Researcher: A binder lying along a helix has to cover exposed greasy side chains while suiting the charged ones around them. That is the problem posed by cell division protein ZapA from Terriglobia.

The target sequence is: MDKKPVRVSIFNQSYTLLASGDASEVETLAQEVDELLHSISGKVGTADSTRIAVLACLHLADRLRTRERDLNQINSKSEQFALLLDQAIGS

The starting binder is: SSEEEEELEKEISAPPELFISLLEGFIKTAESAIEKNKEEKKNGGDSEELEKKIKILKELKKLFQDEKKEVKKEKKIKKALIRALFQ

Backbone model:
């Protein structure tokens, strides 16, 4: 097994996670999630940790989807624009 | 809180900023090509052919400029969405 156990604290609970690489990367991700959960908790005013976690998941899913869309759009449009410009110059 | 919101705004801004920079490069390349064809036309080149190239290059420059405006508009809308998510 190439994975190493890494202990982290998220929203006042301890977890042991398996890292297949740099343990500091896993610790950084845990810190980011912990900070997001605390931020949501402070804004919604509820103690329901499940609801707070669902809102965090929705936030992260939206962030991932937006970034993927932006990168795909940049790649596609950049290729199209470079081709159009090259055709105009070289013709 | 405010720190997490700011960090997310930076992250969603990076891909649009890259594309804006690429579009600025495309605009400058089109401008340089327009100038080169205008100079060639003054120096006795095929006037009809060079005018066609200049016209196409101007249309491409307009396209790149319009896209740049659209990307900036979308970035502004996404920032507003982030603020709503952190209310």
């Amino acid at each position: 097994m190439d994975k190493k156990p890494v202990r982290v604290s998220i929203f006042n609970q301890s977890y042991t996670l398996l890292a297949s690489g740099d343990a500091s990367e896993v610790e950084t991700l845990a810190q980011e999630v912990d900070e997001l959960l605390h931020s949501i908790s402070g804004k919604v005013g509820t103690a329901d940790s499940t609801r707070i976690a669902v809102l965090a998941c929705l936030h992260l899913a939206d962030r991932l989807r937006t970034r993927e869309r932006d990168l795909n759009q940049i790649n596609s449009k950049s290729e199209q624009f470079a081709l159009l410009l090259d055709q105009a110059i070289g013709s | 809180s405010s720190e997490e919101e700011e960090e997310l705004e930076k992250e969603i801004s990076a891909p649009p900023e890259l594309f804006i920079s690429l579009l600025e490069g495309f605009i400058k390349t089109a401008e340089s090509a327009i100038e080169k064809n205008k100079e060639e036309k003054k120096n006795g080149g095929d006037s009809e052919e060079l005018e066609k190239k200049i016209k196409i290059l101007k249309e491409l420059k307009k396209l790149f400029q319009d896209e740049k405006k659209e990307v900036k508009k979308e970035k502004k809308i996404k920032k507003a969405l982030i603020r709503a998510l952190f209310q």

How do they meet?

Modeller: Two binder helices lie against a largely helical site, which runs from the target's acidic E32 and E35, past R63, R67 and D70, to a hydrophobic stretch from I74 to I89. Every structure and outcome here comes from prediction, with nothing measured in an assay. Mutated positions are always the binder's, and each design is compared with the best so far, the reference.

Researcher: Take E to R at position 7, where the glutamate has no steady partner. Could that give a tighter predicted hold?

Modeller: Yes, the modelled hold is tighter. R7 rests against the target's E32 and forms salt bridges with E32 and E35, although binder K53 loses a hydrogen bond. A positive charge probably suits this acidic patch. This becomes the reference.

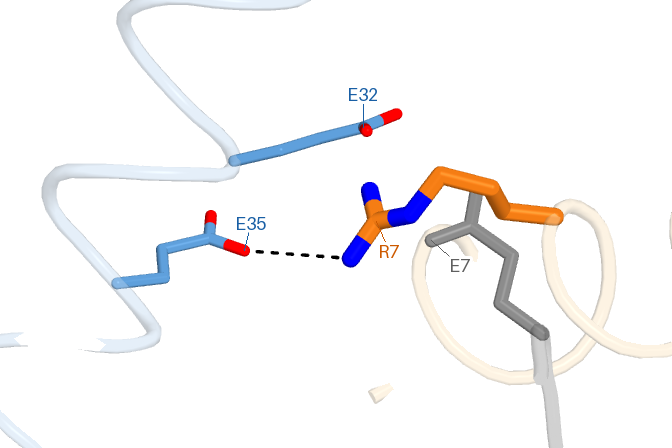
E to R at position 7 near E32 and E35, with the old side chain gray, the new one orange and target residues blue. These views use one predicted model apiece and draw its polar contacts as dashes; a bond that most other predictions lack is treated as absent in the text.

Researcher: Do T to F at position 29 and I to F at position 56 bring stronger predicted binding? T29 lies against the target's L85, and I56 grazes its A88.

Modeller: No, predicted binding weakens greatly, and no reliable complex emerges. The rings may be too bulky here, though either could be responsible. The reference stays.

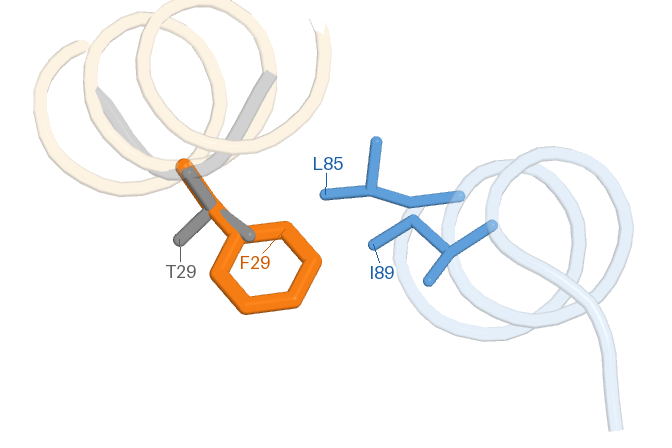
T to F at position 29, overlaid on the earlier pose, with target L85 and I89.

Researcher: E3 brushes the target's Q31, while K78 has no steady contact in this reference. After E to K at position 3 and K to R at position 78, is modelled binding more or less avid?

Modeller: More avid, the prediction suggests. R78 forms a salt bridge with the target's D70, and binder P15 settles against D70 too. K3 finds no steady partner, but may ease repulsion near the acidic patch. Their contributions can't be separated, and both carry forward.

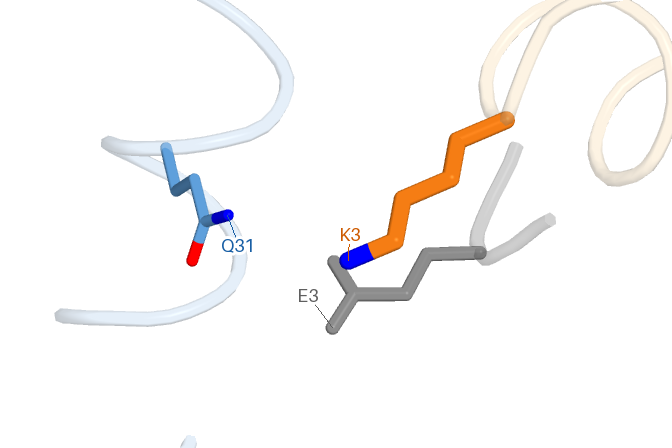
E to K at position 3, with target Q31.

Researcher: Could E to L at position 67 with R to G at position 78 tighten the predicted hold? E67 touches the target's F81 and pairs with its K77, and R78 pairs with its D70.

Modeller: No, the computed hold is far looser, with no trustworthy pose. Neither replacement can form a salt bridge, and glycine may also destabilize the helix. Both are dropped.

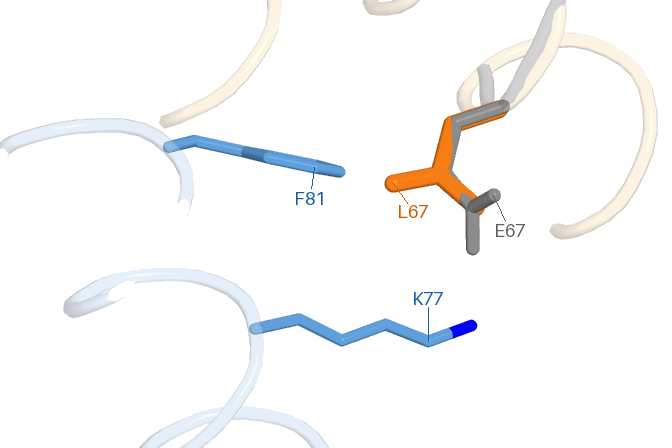
E to L at position 67, overlaid on the earlier pose, with target K77 and F81.

Researcher: F26 covers the target's S78, F81, A82 and L85. Does F to Q at position 26, with E to V at position 67, the partner of target K77, strengthen predicted binding?

Modeller: No, it is predicted to weaken sharply, and the binder can't be placed with confidence. Losing a broad hydrophobic contact and a charge pair together is a plausible cause.

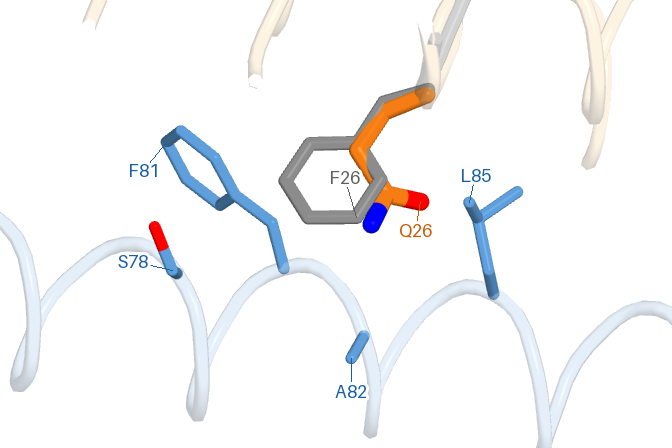
F to Q at position 26, overlaid on the earlier pose, with target S78, F81, A82 and L85.

Researcher: What about P to H at position 15 and F to S at position 19? P15 sits against the target's R67 and D70, and F19 against its I74 and K77. More or less avid in the model?

Modeller: Much less avid, by prediction, with no dependable arrangement. Serine is probably too small and polar to replace the ring, though histidine may contribute.

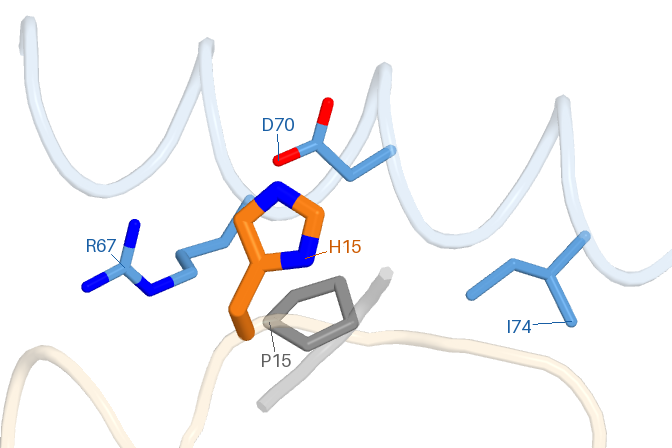
P to H at position 15, with target R67, D70 and I74.

Researcher: I12 just reaches the target's R67, and binder E67 still meets target K77 and F81. Could I to E at position 12 and E to D at position 67 tighten the modelled hold?

Modeller: No, the predicted hold is far looser and the pose uncertain. Aspartate keeps the charge but is shorter, so reach may matter. The new acid at position 12 could equally be at fault.

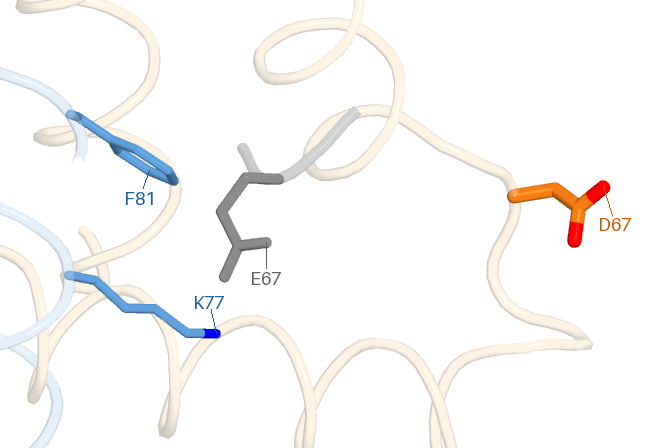
E to D at position 67, overlaid on the earlier pose, with target K77 and F81.

Researcher: Consider E to K at position 4, R to A at position 7, L to M at position 57 and L to F at position 60. In order, the old residues graze target S39, pair with E35, touch A88, and cover L84 and L85. Is predicted binding stronger?

Modeller: No, computed binding falls steeply, leaving no credible complex. Alanine removes a salt bridge while the leucine replacements may disturb the hydrophobic fit, but no single cause stands out.

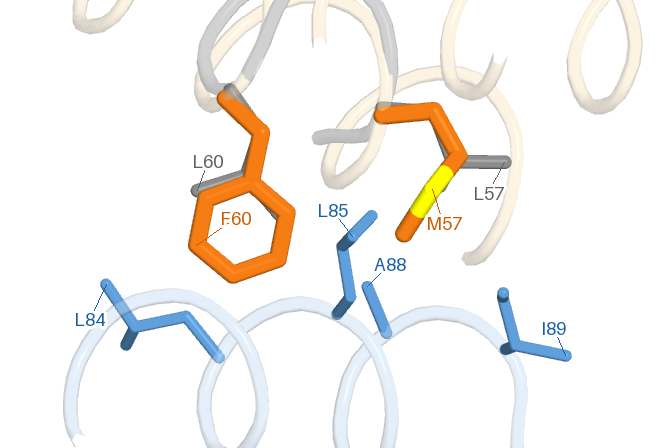
L to F at position 60 and L to M at position 57, overlaid on the earlier pose, with target L84, L85, A88 and I89.

Researcher: Next come K to E at position 3, R to E at position 7, G to S at position 25 and I to K at position 77. Only R7 has a steady contact, its bridge to target E35. Is modelled binding more or less avid?

Modeller: Less avid, the prediction says. E7 puts a negative charge near the target's E32, E3 skims its Q31, and binder F26 loses target S78. S25 and K77 have no steady partners. Restoring acids beside an acidic patch is the likeliest explanation. The reference stays.

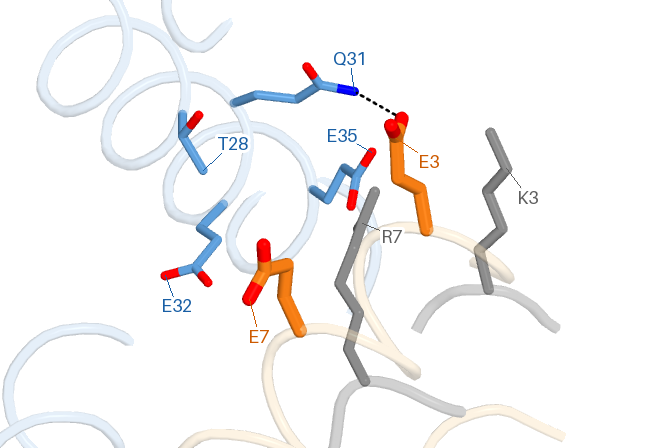
R to E at position 7 and K to E at position 3, with target Q31, E32 and E35.

Researcher: Could E to L at position 4 and L to S at position 85 give a tighter predicted hold? E4 lightly touches the target's S39, and binder L85 has no steady partner.

Modeller: Yes, a tighter hold is predicted. L4 nestles against the target's L36, and S85 makes a backbone hydrogen bond with its K43, while binder E67 loses its packing against target K77. Swapping an acid for a hydrophobic contact plausibly helps, though serine may share the credit. This is the new reference.

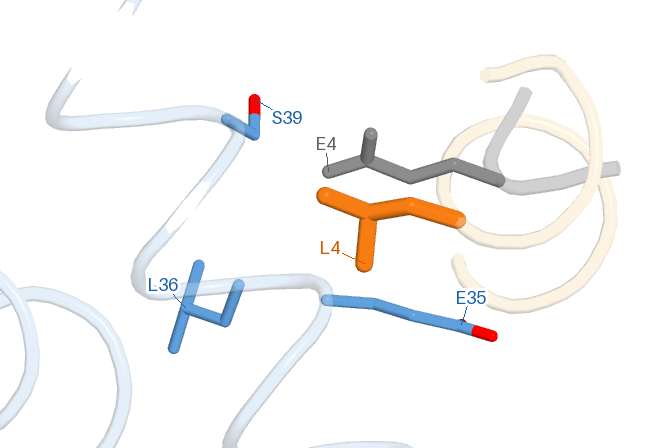
E to L at position 4, with target E35, L36 and S39.

Researcher: Binder L63 skims the target's F81 and L84, and F64 lies against its F81 and L85. Do L to W at position 63 and F to Y at position 64 strengthen predicted binding?

Modeller: No, computed binding roughly matches the reference, which stays. W63 leans on target F81 and L84. Y64 touches F81 and hydrogen-bonds to its backbone, but loses target L85. The gains and losses may cancel.

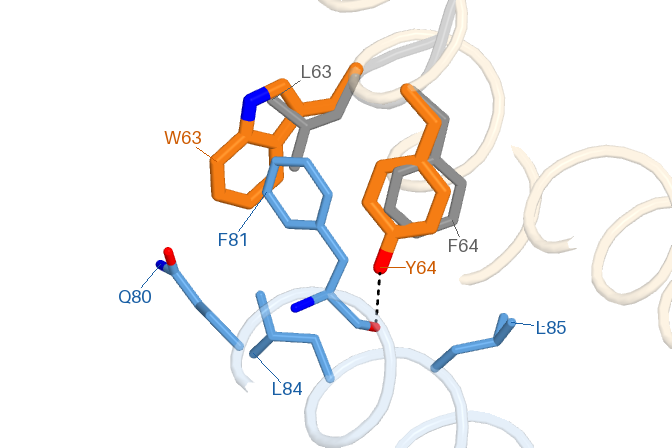
F to Y at position 64 and L to W at position 63, with target F81, L84 and L85.

Researcher: Take P to Y at position 15, L to E at position 18, L to F at position 22 and I to T at position 56. P15 meets target R67 and D70. The others make glancing contacts: L18 with I74, L22 with I74 and S78, and I56 with A88. More or less avid in the model?

Modeller: Less avid, as modelled. Y15 hydrogen-bonds to target R67 and touches R67, D70 and I74, while F22 also rests on I74. E18 loses contact, T56 still grazes A88, and binder E11 trades a backbone hydrogen bond with R67 for packing. The contacts don't clearly explain the decline.

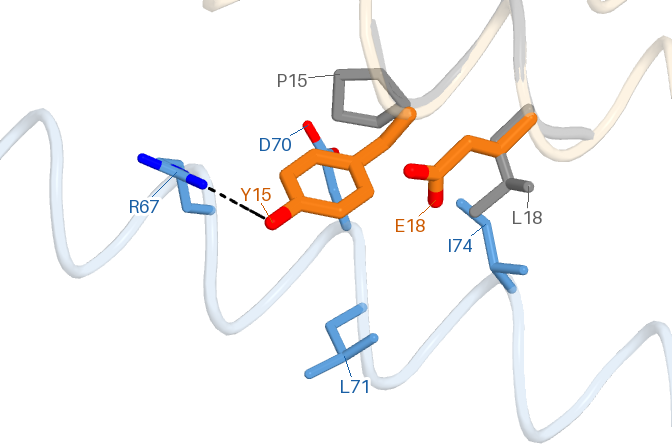
P to Y at position 15 and L to E at position 18, with target R67, D70 and I74.

Researcher: Could P to R at position 15, F to W at position 19, T to I at position 29 and F to T at position 86 tighten the predicted hold? The old residues respectively meet target R67 and D70, I74 and K77, L85, and, faintly, S39.

Modeller: No, the modelled hold is far looser, without a convincing pose. Arginine might repel the target's R67 and tryptophan might crowd the interface, but neither is tested alone.

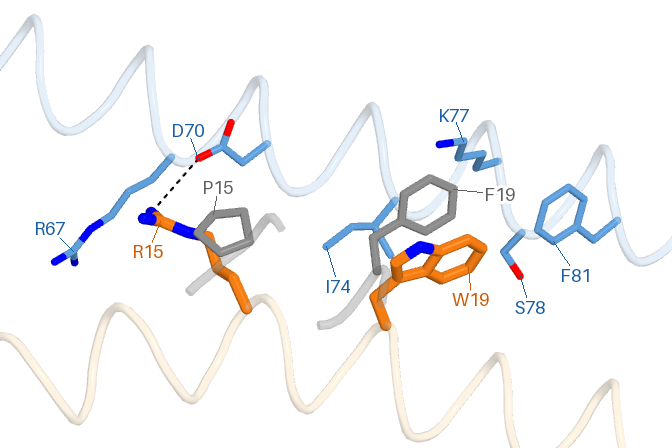
F to W at position 19 and P to R at position 15, with target R67, D70, I74, K77 and F81.

Researcher: Now I to A at position 12, L to I at position 22, E to K at position 49 and K to I at position 68. I12 brushes target T66, L22 brushes I74 and S78, and the others have no steady partners. Is predicted binding stronger?

Modeller: Yes, stronger binding is predicted. A12 grazes target R67, I22 keeps the same light contacts, K49 grazes S91 and I68 stays unpartnered. Elsewhere, binder S2 and the K3 backbone hydrogen-bond to target E35, and K3 meets Q31. R7 loses its E35 bridge, while E11 and P15 each lose a contact with R67. A subtle reseating may explain the gain. All four carry forward.

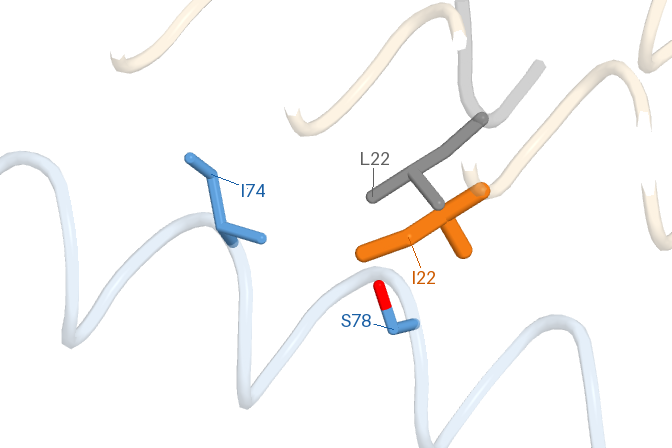
L to I at position 22, with target I74 and S78.

Researcher: L8 rests against the target's R63. After L to I at position 8, is modelled binding more or less avid?

Modeller: Far less avid, by prediction. I8 has no steady contact, K3 loses its backbone hydrogen bond to target E35, and E11 its packing against target R67. Isoleucine branches closer to the backbone, so shape probably matters here beyond greasiness. Leucine stays.

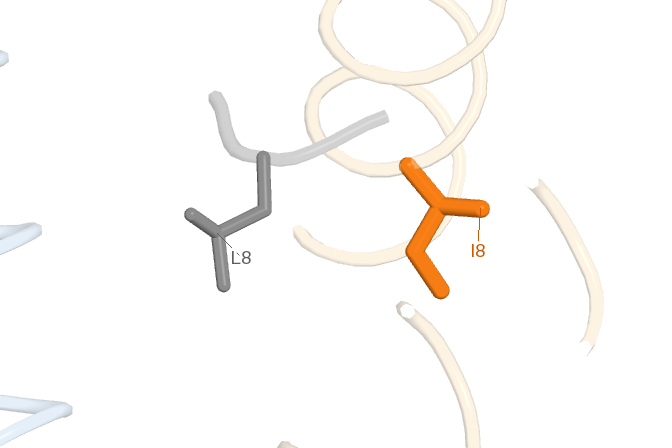
L to I at position 8, with the old binder overlaid on the new pose and no target residue near enough to draw.

Researcher: Could F to V at position 19, I to M at position 22, L to Q at position 63 and E to I at position 67 tighten the predicted hold? F19, L63 and E67 all touch target F81. F19 also covers I74 and K77, E67 pairs with K77, and I22 skims I74 and S78.

Modeller: No, the computed hold is much looser, and no reliable placement appears. Altering so much of the cover around target F81, along with a salt bridge, probably undermines the interface.

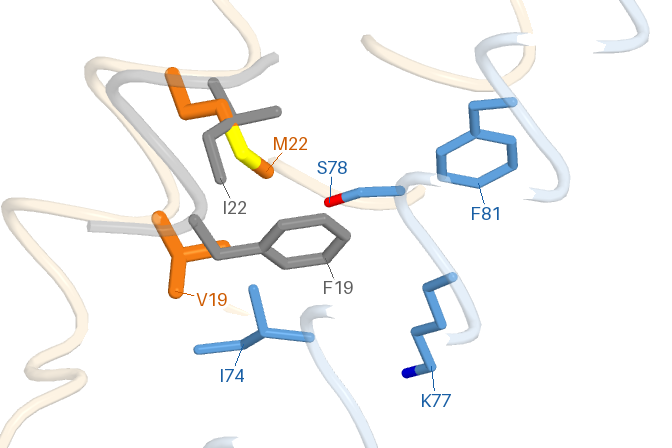
F to V at position 19 and I to M at position 22, overlaid on the earlier pose, with target I74, K77, S78 and F81.

Researcher: Do R to H at position 7 and A to W at position 30 strengthen predicted binding? R7 now pairs with target E32, and A30 just reaches target L85.

Modeller: No, predicted binding weakens drastically, with no settled pose. Histidine is shorter and mostly neutral, so it likely forfeits the bridge, and tryptophan may not fit.

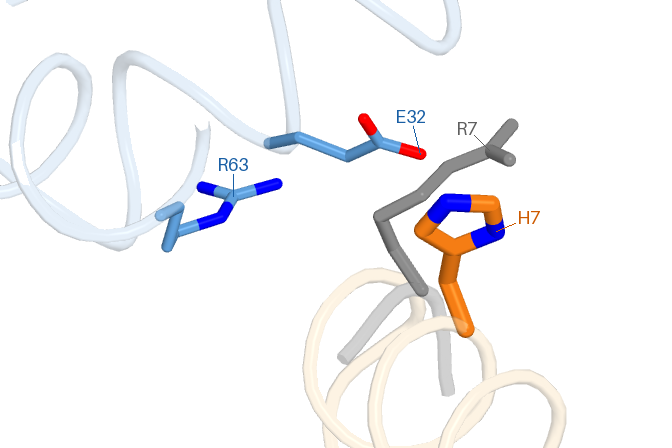
R to H at position 7, overlaid on the earlier pose, with target E32 and R63.

Researcher: Consider K to E at position 3, K to E at position 49, E to D at position 51 and R to K at position 78. K3 meets target Q31 and E35, K49 grazes S91, E51 has no partner, and R78 pairs with D70 near the like-charged R67. More or less avid in the model?

Modeller: Much less avid, as computed. E3 brings negative charge close to target E35, E49 and D51 have no steady contacts, and K78 keeps the D70 bridge. Repulsion at the acidic patch is the leading suspect, though it isn't isolated.

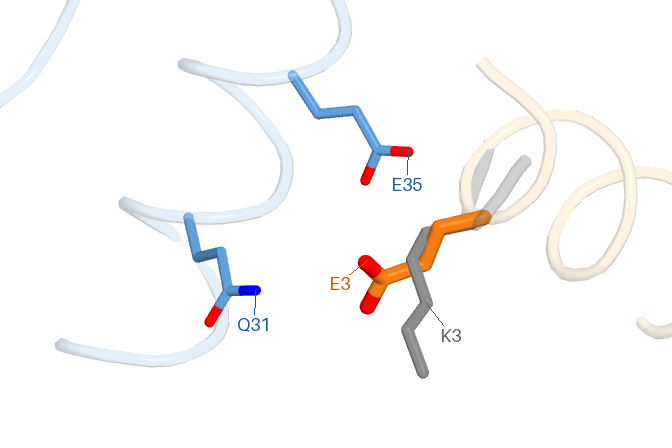
K to E at position 3, with the old binder overlaid on the new pose, near target Q31 and E35.

Researcher: Could F to N at position 26 and L to W at position 60 tighten the predicted hold? F26 spans target S78, F81, A82 and L85, while L60 covers L84 and L85.

Modeller: No, the predicted hold is looser. N26 keeps only target L85, W60 keeps only L84, and binder E67 loses target F81. Poorer coverage of the hydrophobic stretch is the likely cost.

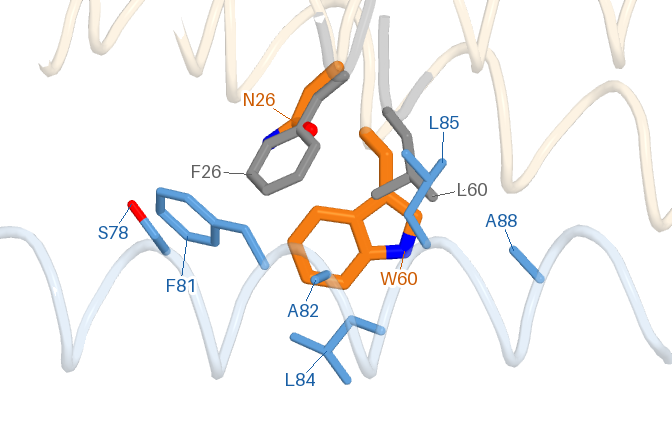
F to N at position 26 and L to W at position 60, with target F81, A82, L84 and L85.

Researcher: Which design comes out best overall?

Modeller: The reference carrying K3, L4, R7, A12, I22, K49, I68, R78 and S85. It has a confidently modelled interface and is predicted to bind far better than the start.

Its sequence is: SSKLEERLEKEASAPPELFISILEGFIKTAESAIEKNKEEKKNGGDSEKLEKKIKILKELKKLFQDEIKEVKKEKKIRKALIRASFQ

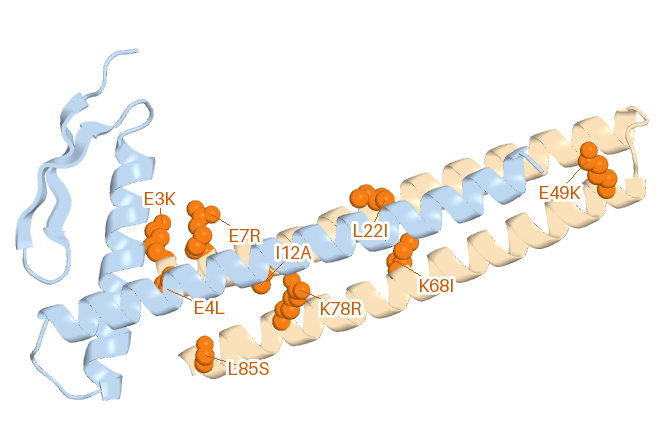
The whole final complex, with the target pale blue, the binder pale orange and side chains that differ from the start as orange spheres.

Researcher: So what does this target want from a binder?

Modeller: Near the target's E32 and E35, the predictions favor arginine at binder position 7, lysine at 3 and leucine at 4, which reaches target L36. In the middle, they favor leucine at 8 against target R63, with E11 pairing with target R63 and R67, a compact P15, and R78 pairing with target D70.

Along the target's hydrophobic stretch, they favor keeping binder F19, L23, F26, L57, L60 and F64, with E67 reaching target K77. Positions 63 and 64 tolerate tryptophan and tyrosine together, without gain.

They disfavor acids at 3 and 7, isoleucine at 8, replacing F19, F26 or E67, and extra bulk at 29, 30 or 60. Only positions 7 and 8 are tested singly, so the other preferences are inferred from grouped mutations and modelled contacts.